# Mutating a minibinder against a Lin1244/Lin1753 domain protein

The surface this binder covers is a set of helices and an adjoining loop, where nonpolar side chains lie among charged ones, many of them arginines. It belongs to a Lin1244/Lin1753 domain-containing protein from the Terrabacteria group.

Target sequence: MATRGGGVYFPVDAGFCDTQAARQVTRRYGAEGFLAYVRLLCMLLREDGGRLSVGLDEDWEDIADQVGLDCDATRGVVSCLAHYGALVVEDGTLFSPLVSSGIAAREDISEKRRAAAQARWERMNAARKEKKEG

The 88-residue minibinder meets it with helices 1 and 3.

Starting binder: QEEEEDEEEENRRFLRVLRRFLRKMQRALQEALDEEDFEEVLEELKEEIGEDPDDPFFTRVLAEIARLFFEMFLFFQEEREEEEEAAQ

Every structure and every effect on binding described here comes from computation, not experiment. Each round mutates the parent sequence, meaning the best binder design so far.

## Round 1: Ile65Ala and Phe69Leu

How would Ile65Ala with Phe69Leu change the binder's engagement with the target? Predicted engagement is about the same, so the parent sequence stays.

In helix 3, Ile65 rests against target Phe34 and Leu35, and Phe69 against target Phe10, Val12, Phe16 and Val38. Ala65 only grazes the surface, and Leu69 keeps just Val38. The contacts do not explain why this costs so little.

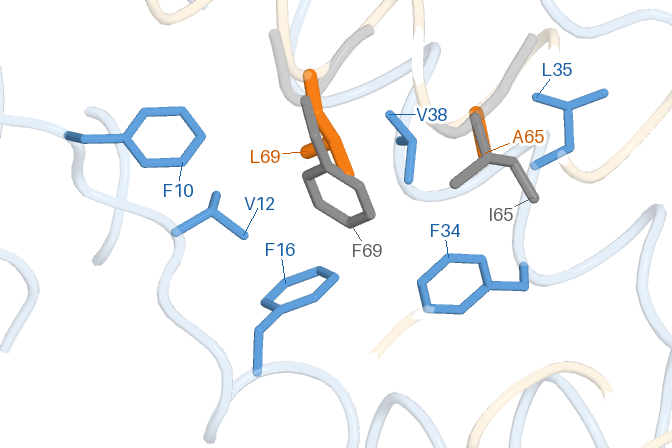
Ile65Ala and Phe69Leu, with old side chains gray, new ones orange, and target residues including Phe34, Leu35 and Val38 blue. In every panel, a dashed line is a polar contact in that particular model; the description keeps to bonds found in a majority of the models.

## Round 2: Arg60Tyr and Ile65Asp

What's the binding outcome of Arg60Tyr with Ile65Asp? A large predicted reduction, and both are discarded.

In the parent's helix 3, Arg60 only brushes target Glu32, while Ile65 covers nonpolar surface. The variant cannot be placed reliably on the target. Burying aspartate's charge is a plausible cause, though neither mutation is tested alone.

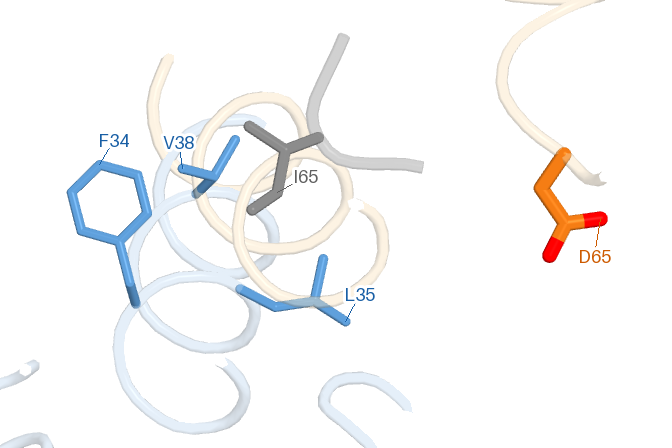
Ile65Asp laid onto the parent's pose, beside target Phe34, Leu35 and Val38.

## Round 3: Ile65Glu and Glu71Asp

Do Ile65Glu and Glu71Asp compromise binding? Yes, severely in the prediction, so neither is kept.

Again no dependable bound structure emerges. Glu65 would bring charge against target Phe34 and Leu35, while shortening binder Glu71 could break its salt bridge to target Arg46. Either or both may be responsible.

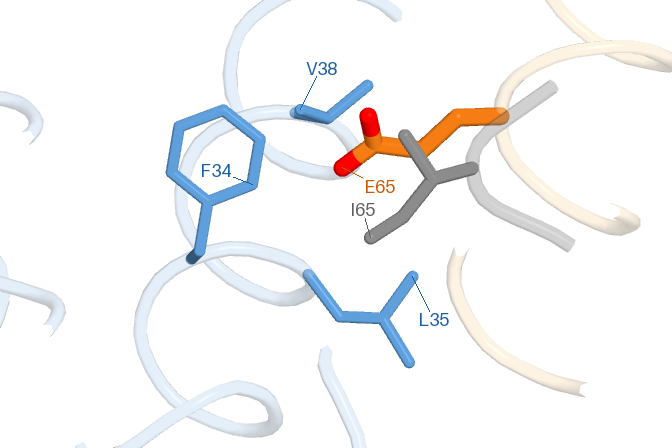
Ile65Glu laid onto the parent's pose, beside target Phe34, Leu35 and Val38.

## Round 4: Arg19Glu and Phe76Trp

Do Arg19Glu and Phe76Trp leave affinity intact? No, predicted affinity drops, and the parent sequence stays.

In helix 1, Arg19 forms a salt bridge with target Asp18, which the negative Glu19 cannot. In helix 3, Phe76 touches target Pro11, Leu45, Gly102 and Arg106, whereas Trp76 meets Val8, Tyr9 and Leu45. The binder shifts and also loses its bridge to target Arg46. The charge reversal is a reasonable suspect, but it is not isolated.

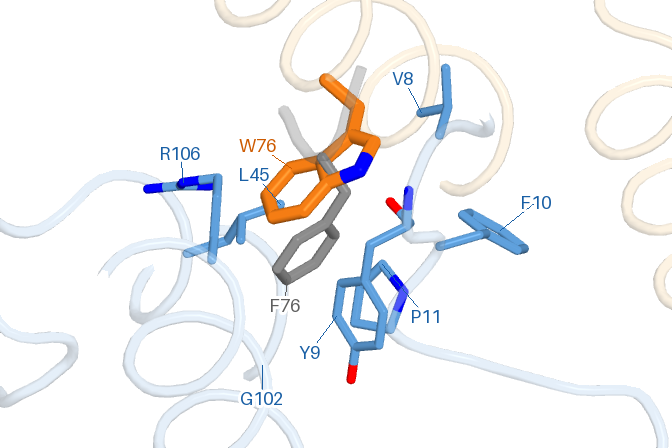
Phe76Trp among target residues including Val8, Tyr9, Pro11 and Leu45.

## Round 5: Arg80Glu

How would Arg80Glu change engagement? Modelled engagement is essentially unchanged, and the mutation is not adopted.

Arg80, in helix 3, has no lasting target partner. Glu80 gains a salt bridge to target Arg113, while binder Gln77 loses touch with target Val8. The new ion pair may add little because water competes for both charges.

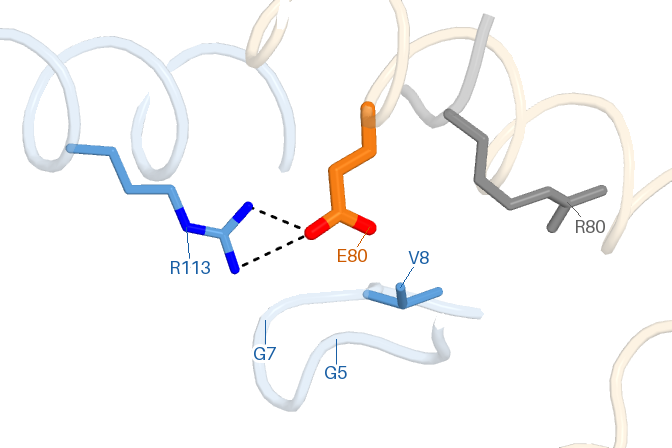
Arg80Glu near target Val8 and Arg113, with the old binder laid onto the new pose.

## Round 6: Phe14Met and Phe76Tyr

What happens to binding with Phe14Met and Phe76Tyr? It is predicted to fall sharply, so both are dropped.

Phe14, in helix 1, lies against target Ala31 and Phe34. Methionine removes that ring, and Tyr76 adds a hydroxyl that may lack a partner. With no trustworthy model of this complex, the cause stays uncertain.

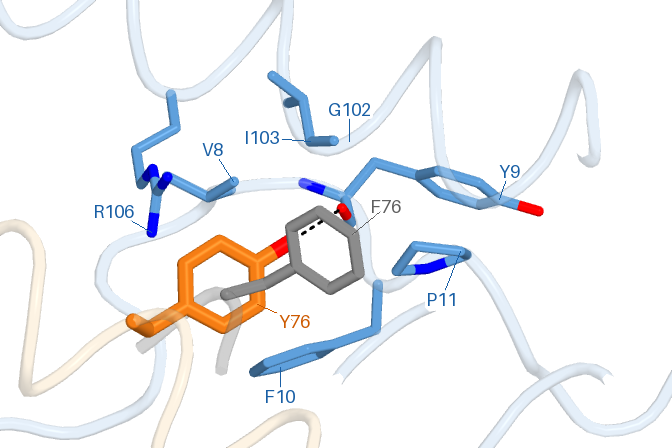
Phe76Tyr with target residues including Pro11, Gly102 and Arg106.

## Round 7: Gln26Arg and Ala87Asp

Can you tell me if Gln26Arg with Ala87Asp compromises binding? Predicted binding is intact but no better, so the parent sequence stays.

In helix 1, Arg26 still touches target Asp13 but lacks glutamine's hydrogen bond to the backbone of target Ala14, apparently an affordable loss. Binder position 87, near the end of helix 3, makes no consistent contact before or after.

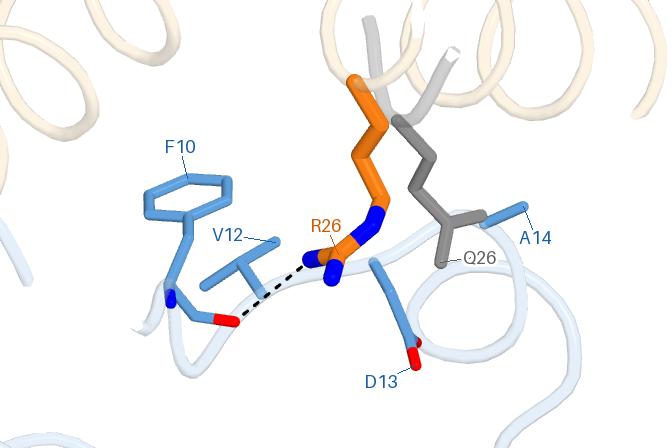
Gln26Arg beside target Phe10, Val12, Asp13 and Ala14.

## Round 8: Phe76Trp and Arg80Glu

Do Phe76Trp and Arg80Glu leave affinity as it was? No, predicted affinity increases, and both enter the parent sequence.

Trp76 keeps phenylalanine's partners, adds target Val8, Tyr9, Phe10 and Ile103, and hydrogen-bonds to the Val8 backbone. Glu80 reaches that backbone and target Arg106, although binder Glu71 loses its salt bridge. Since Arg80Glu alone changes little, the larger ring seems to help, at least alongside Glu80. That strengthens the suspicion against Arg19Glu in round 4.

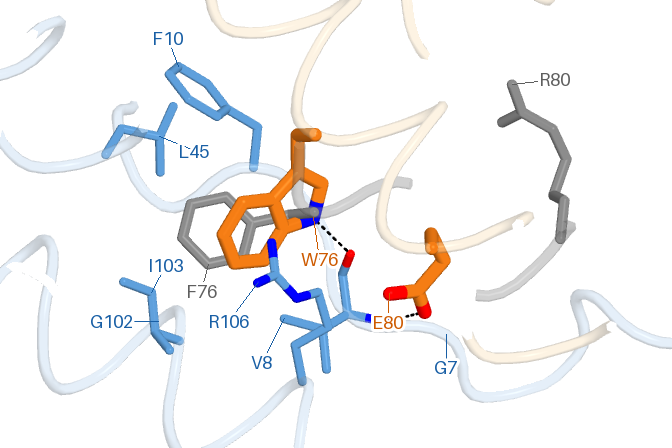
Phe76Trp and Arg80Glu with target residues including Val8, Phe10, Ile103 and Arg106.

## Round 9: Leu22Tyr

How would Leu22Tyr change engagement? It strengthens predicted engagement and is carried forward.

In the parent's helix 1, Leu22 touches only target Ala14. Tyr22 spreads across target Asp13, Ala14, Phe16 and Cys17 and hydrogen-bonds to the Asp13 backbone. A broad ring with a polar tip probably suits this junction of loop and helix, where backbone groups are available.

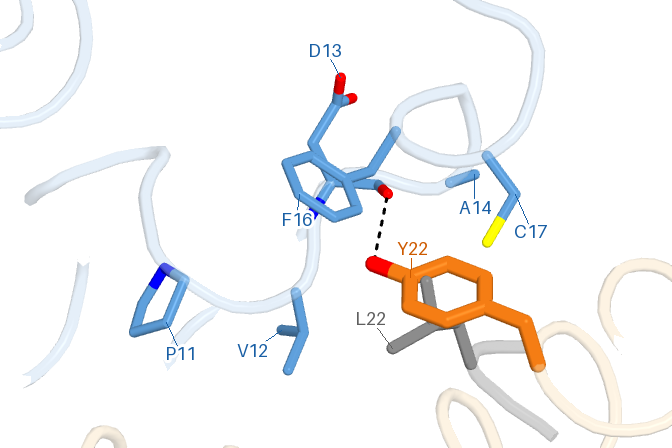
Leu22Tyr with target residues including Asp13, Ala14, Phe16 and Cys17.

## Round 10: Ile65Ser

What's the binding outcome of Ile65Ser? A steep computed reduction, so isoleucine stays.

Ile65 sits against target Phe34, which serine hardly reaches. The binder shifts, and its Asn11 and Tyr22 lose their hydrogen bonds to the target backbone. Since small, nonpolar alanine is tolerated in round 1, polarity seems a likelier problem than size, though that round has a different parent and a second mutation.

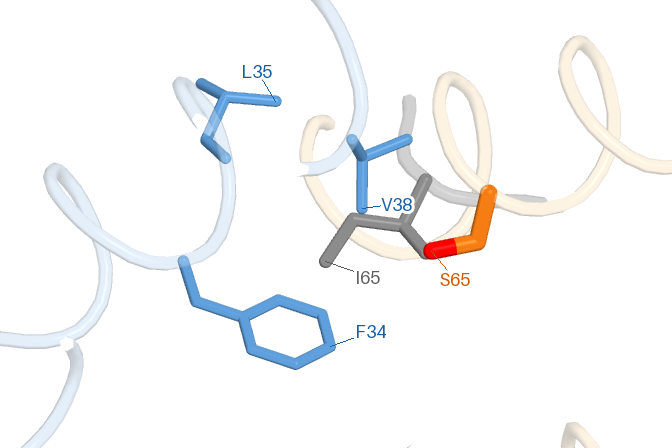
Ile65Ser facing target Phe34, Leu35 and Val38.

## Round 11: Leu29Glu

Does Leu29Glu compromise binding? Yes, predicted binding suffers greatly, and leucine is retained.

Leu29, in helix 1, only skims target Arg4. Glu29 gains a hydrogen bond to target Tyr9, but the binder moves, and its Tyr22 loses the bond to target Asp13 and contact with Ala14 and Phe16. The new interaction appears to come at the expense of better ones.

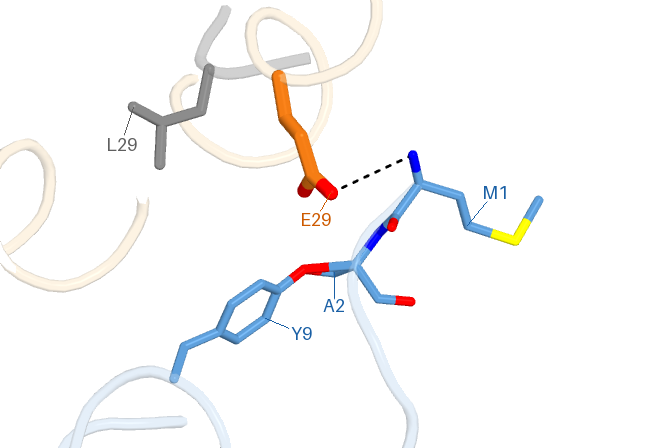
Leu29Glu near target Met1, Ala2 and Tyr9, with the old binder laid onto the new pose.

## Round 12: Phe57Met

Does Phe57Met leave affinity intact? Yes, expected affinity is about the same, and the parent sequence stays.

Phe57, early in helix 3, touches target Ala31 and Glu32. Met57 keeps Ala31, and binder Arg60 gains a salt bridge to Glu32, while binder Ala32 loses a backbone hydrogen bond to target Arg4. These changes may cancel.

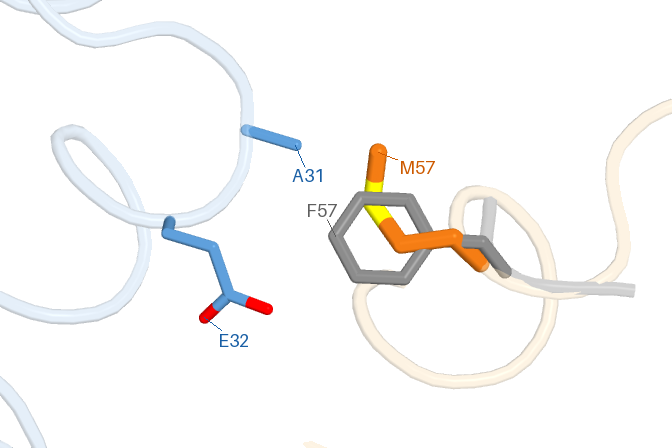
Phe57Met beside target Ala31 and Glu32.

## Round 13: Met25Leu and Phe57Tyr

How would Met25Leu with Phe57Tyr change engagement? Modelled engagement strengthens, and both join the parent sequence.

Tyr57 stays against target Ala31 and hydrogen-bonds to target Glu32, which phenylalanine's side chain cannot do. Position 25, in helix 1, has no stable target contact as either residue, but nearby binder Leu29 now meets target Val12. The hydroxyl is the more visible explanation, yet Leu25 could help indirectly.

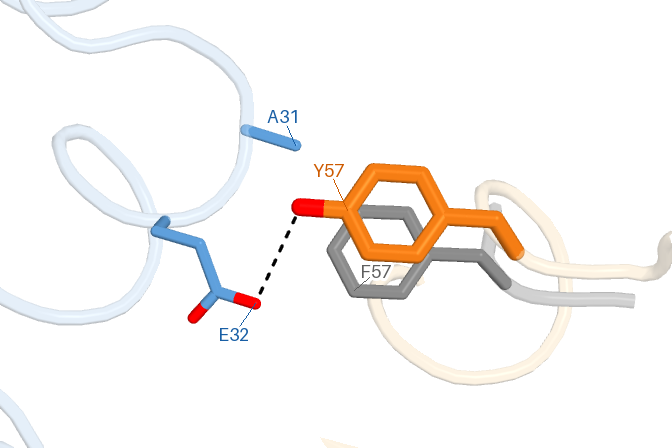
Phe57Tyr beside target Ala31 and Glu32.

## Round 14: Met72Leu and Phe75Ile

What do Met72Leu and Phe75Ile do to binding? They reduce it in the prediction, and neither is kept.

Both helix 3 positions keep their target partners: Pro11, Leu41, Cys42 and Leu45 for position 72, and Leu45 and Arg46 for position 75. The contacts alone therefore leave the decline unexplained.

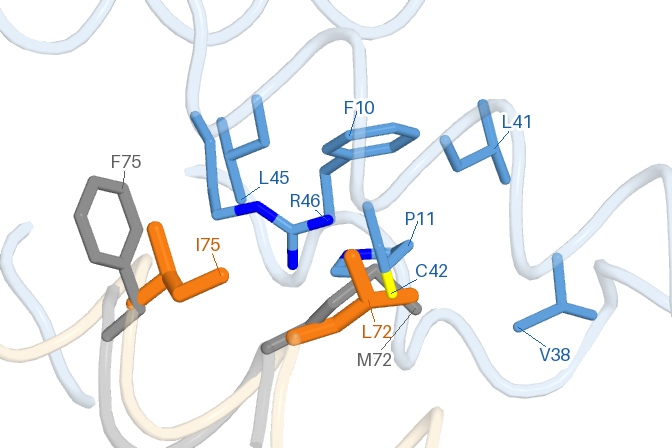
Met72Leu and Phe75Ile with target residues including Leu41, Cys42, Leu45 and Arg46.

## Round 15: Met72Leu

Does Met72Leu alone compromise binding? Yes, predicted binding weakens, so methionine stays.

Here Leu72 misses target Leu41, while binder Trp76 loses target Ile103 and binder Glu83 no longer packs against target Arg106. Because round 14 declines even with Leu41 in contact, methionine's long, flexible chain may simply fit the whole site better than branched leucine.

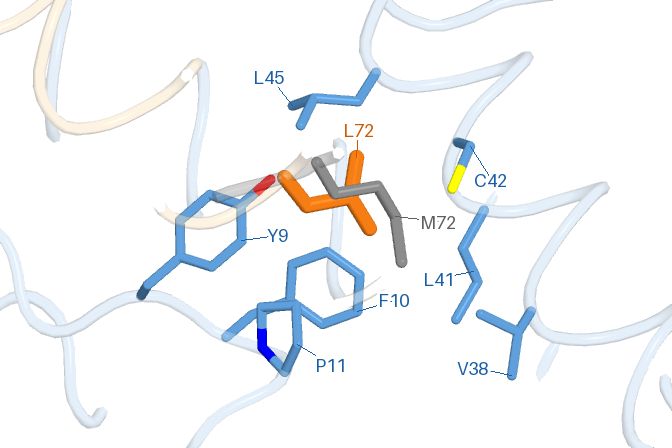
Met72Leu among target residues including Pro11, Leu41, Cys42 and Leu45.

## Round 16: Phe14Trp and Glu80Asp

Do Phe14Trp and Glu80Asp leave affinity intact? No, computed affinity drops heavily, and both are discarded.

Phe14 touches target Thr26 and Ala31, but Trp14 keeps only Ala31. The shorter Asp80 scarcely reaches target Arg106, and binder Glu83 and Glu84 lose their salt bridges to target Arg106 and Arg113. Excess bulk, lost reach or both could be the cause.

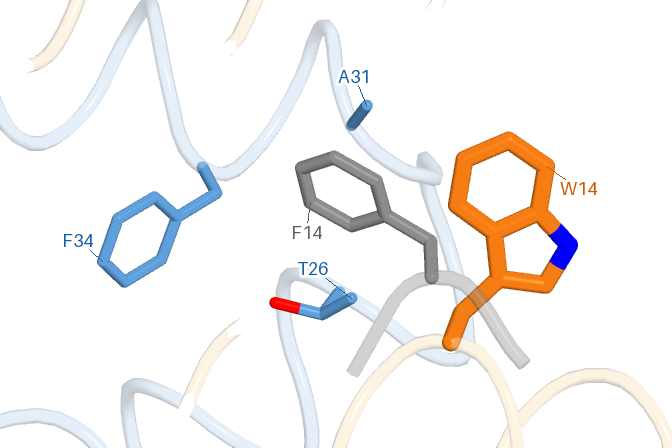
Phe14Trp beside target Thr26, Ala31 and Phe34.

## The design with Leu22Tyr, Met25Leu, Phe57Tyr, Phe76Trp and Arg80Glu

Which design comes out best? The one from round 13, which is predicted to bind far better than the start and has a confidently modelled interface.

Final binder: QEEEEDEEEENRRFLRVLRRFYRKLQRALQEALDEEDFEEVLEELKEEIGEDPDDPYFTRVLAEIARLFFEMFLFWQEEEEEEEEAAQ

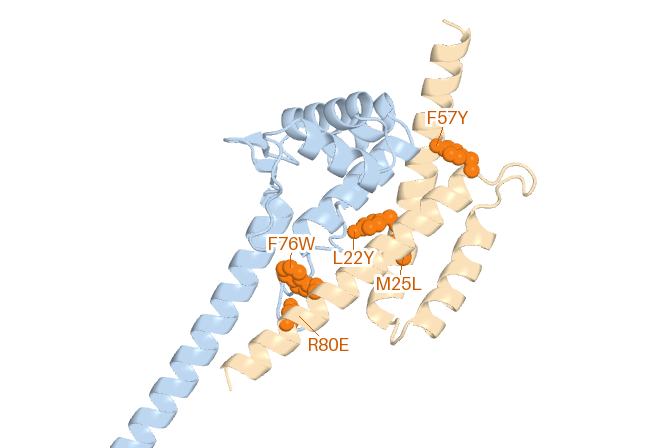
The final complex, with the target pale blue, the binder pale orange and the mutated side chains as orange spheres.

## What does this target want from a binder?

The predictions favor a nonpolar center on helix 3. Binder Ile65, Leu68, Phe69, Met72 and Phe75 cover the target helix running through Phe34, Val38 and Leu45, with methionine preferred over leucine at 72.

Around that center, they favor aromatic side chains that can also hydrogen-bond. Tyr22, by the backbone of target Asp13, is the clearest case. Trp76, between target Leu45 and Ile103, is favored alongside Glu80, and Tyr57, by target Glu32, alongside Leu25.

At the edges, the best model pairs opposite charges: binder Arg19 with target Asp18, Glu64 with target Arg39, and the late glutamates of helix 3 with target Arg106 and Arg113.

The predictions argue against polar or charged residues at binder position 65 and glutamate at 29. Replacing Phe14, reversing the charge of Arg19, shortening Glu80 and placing tyrosine at 76 also look risky, though each is seen only in combination. A new hydrogen bond or salt bridge does not guarantee a predicted gain, especially when the binder shifts away from its existing contacts.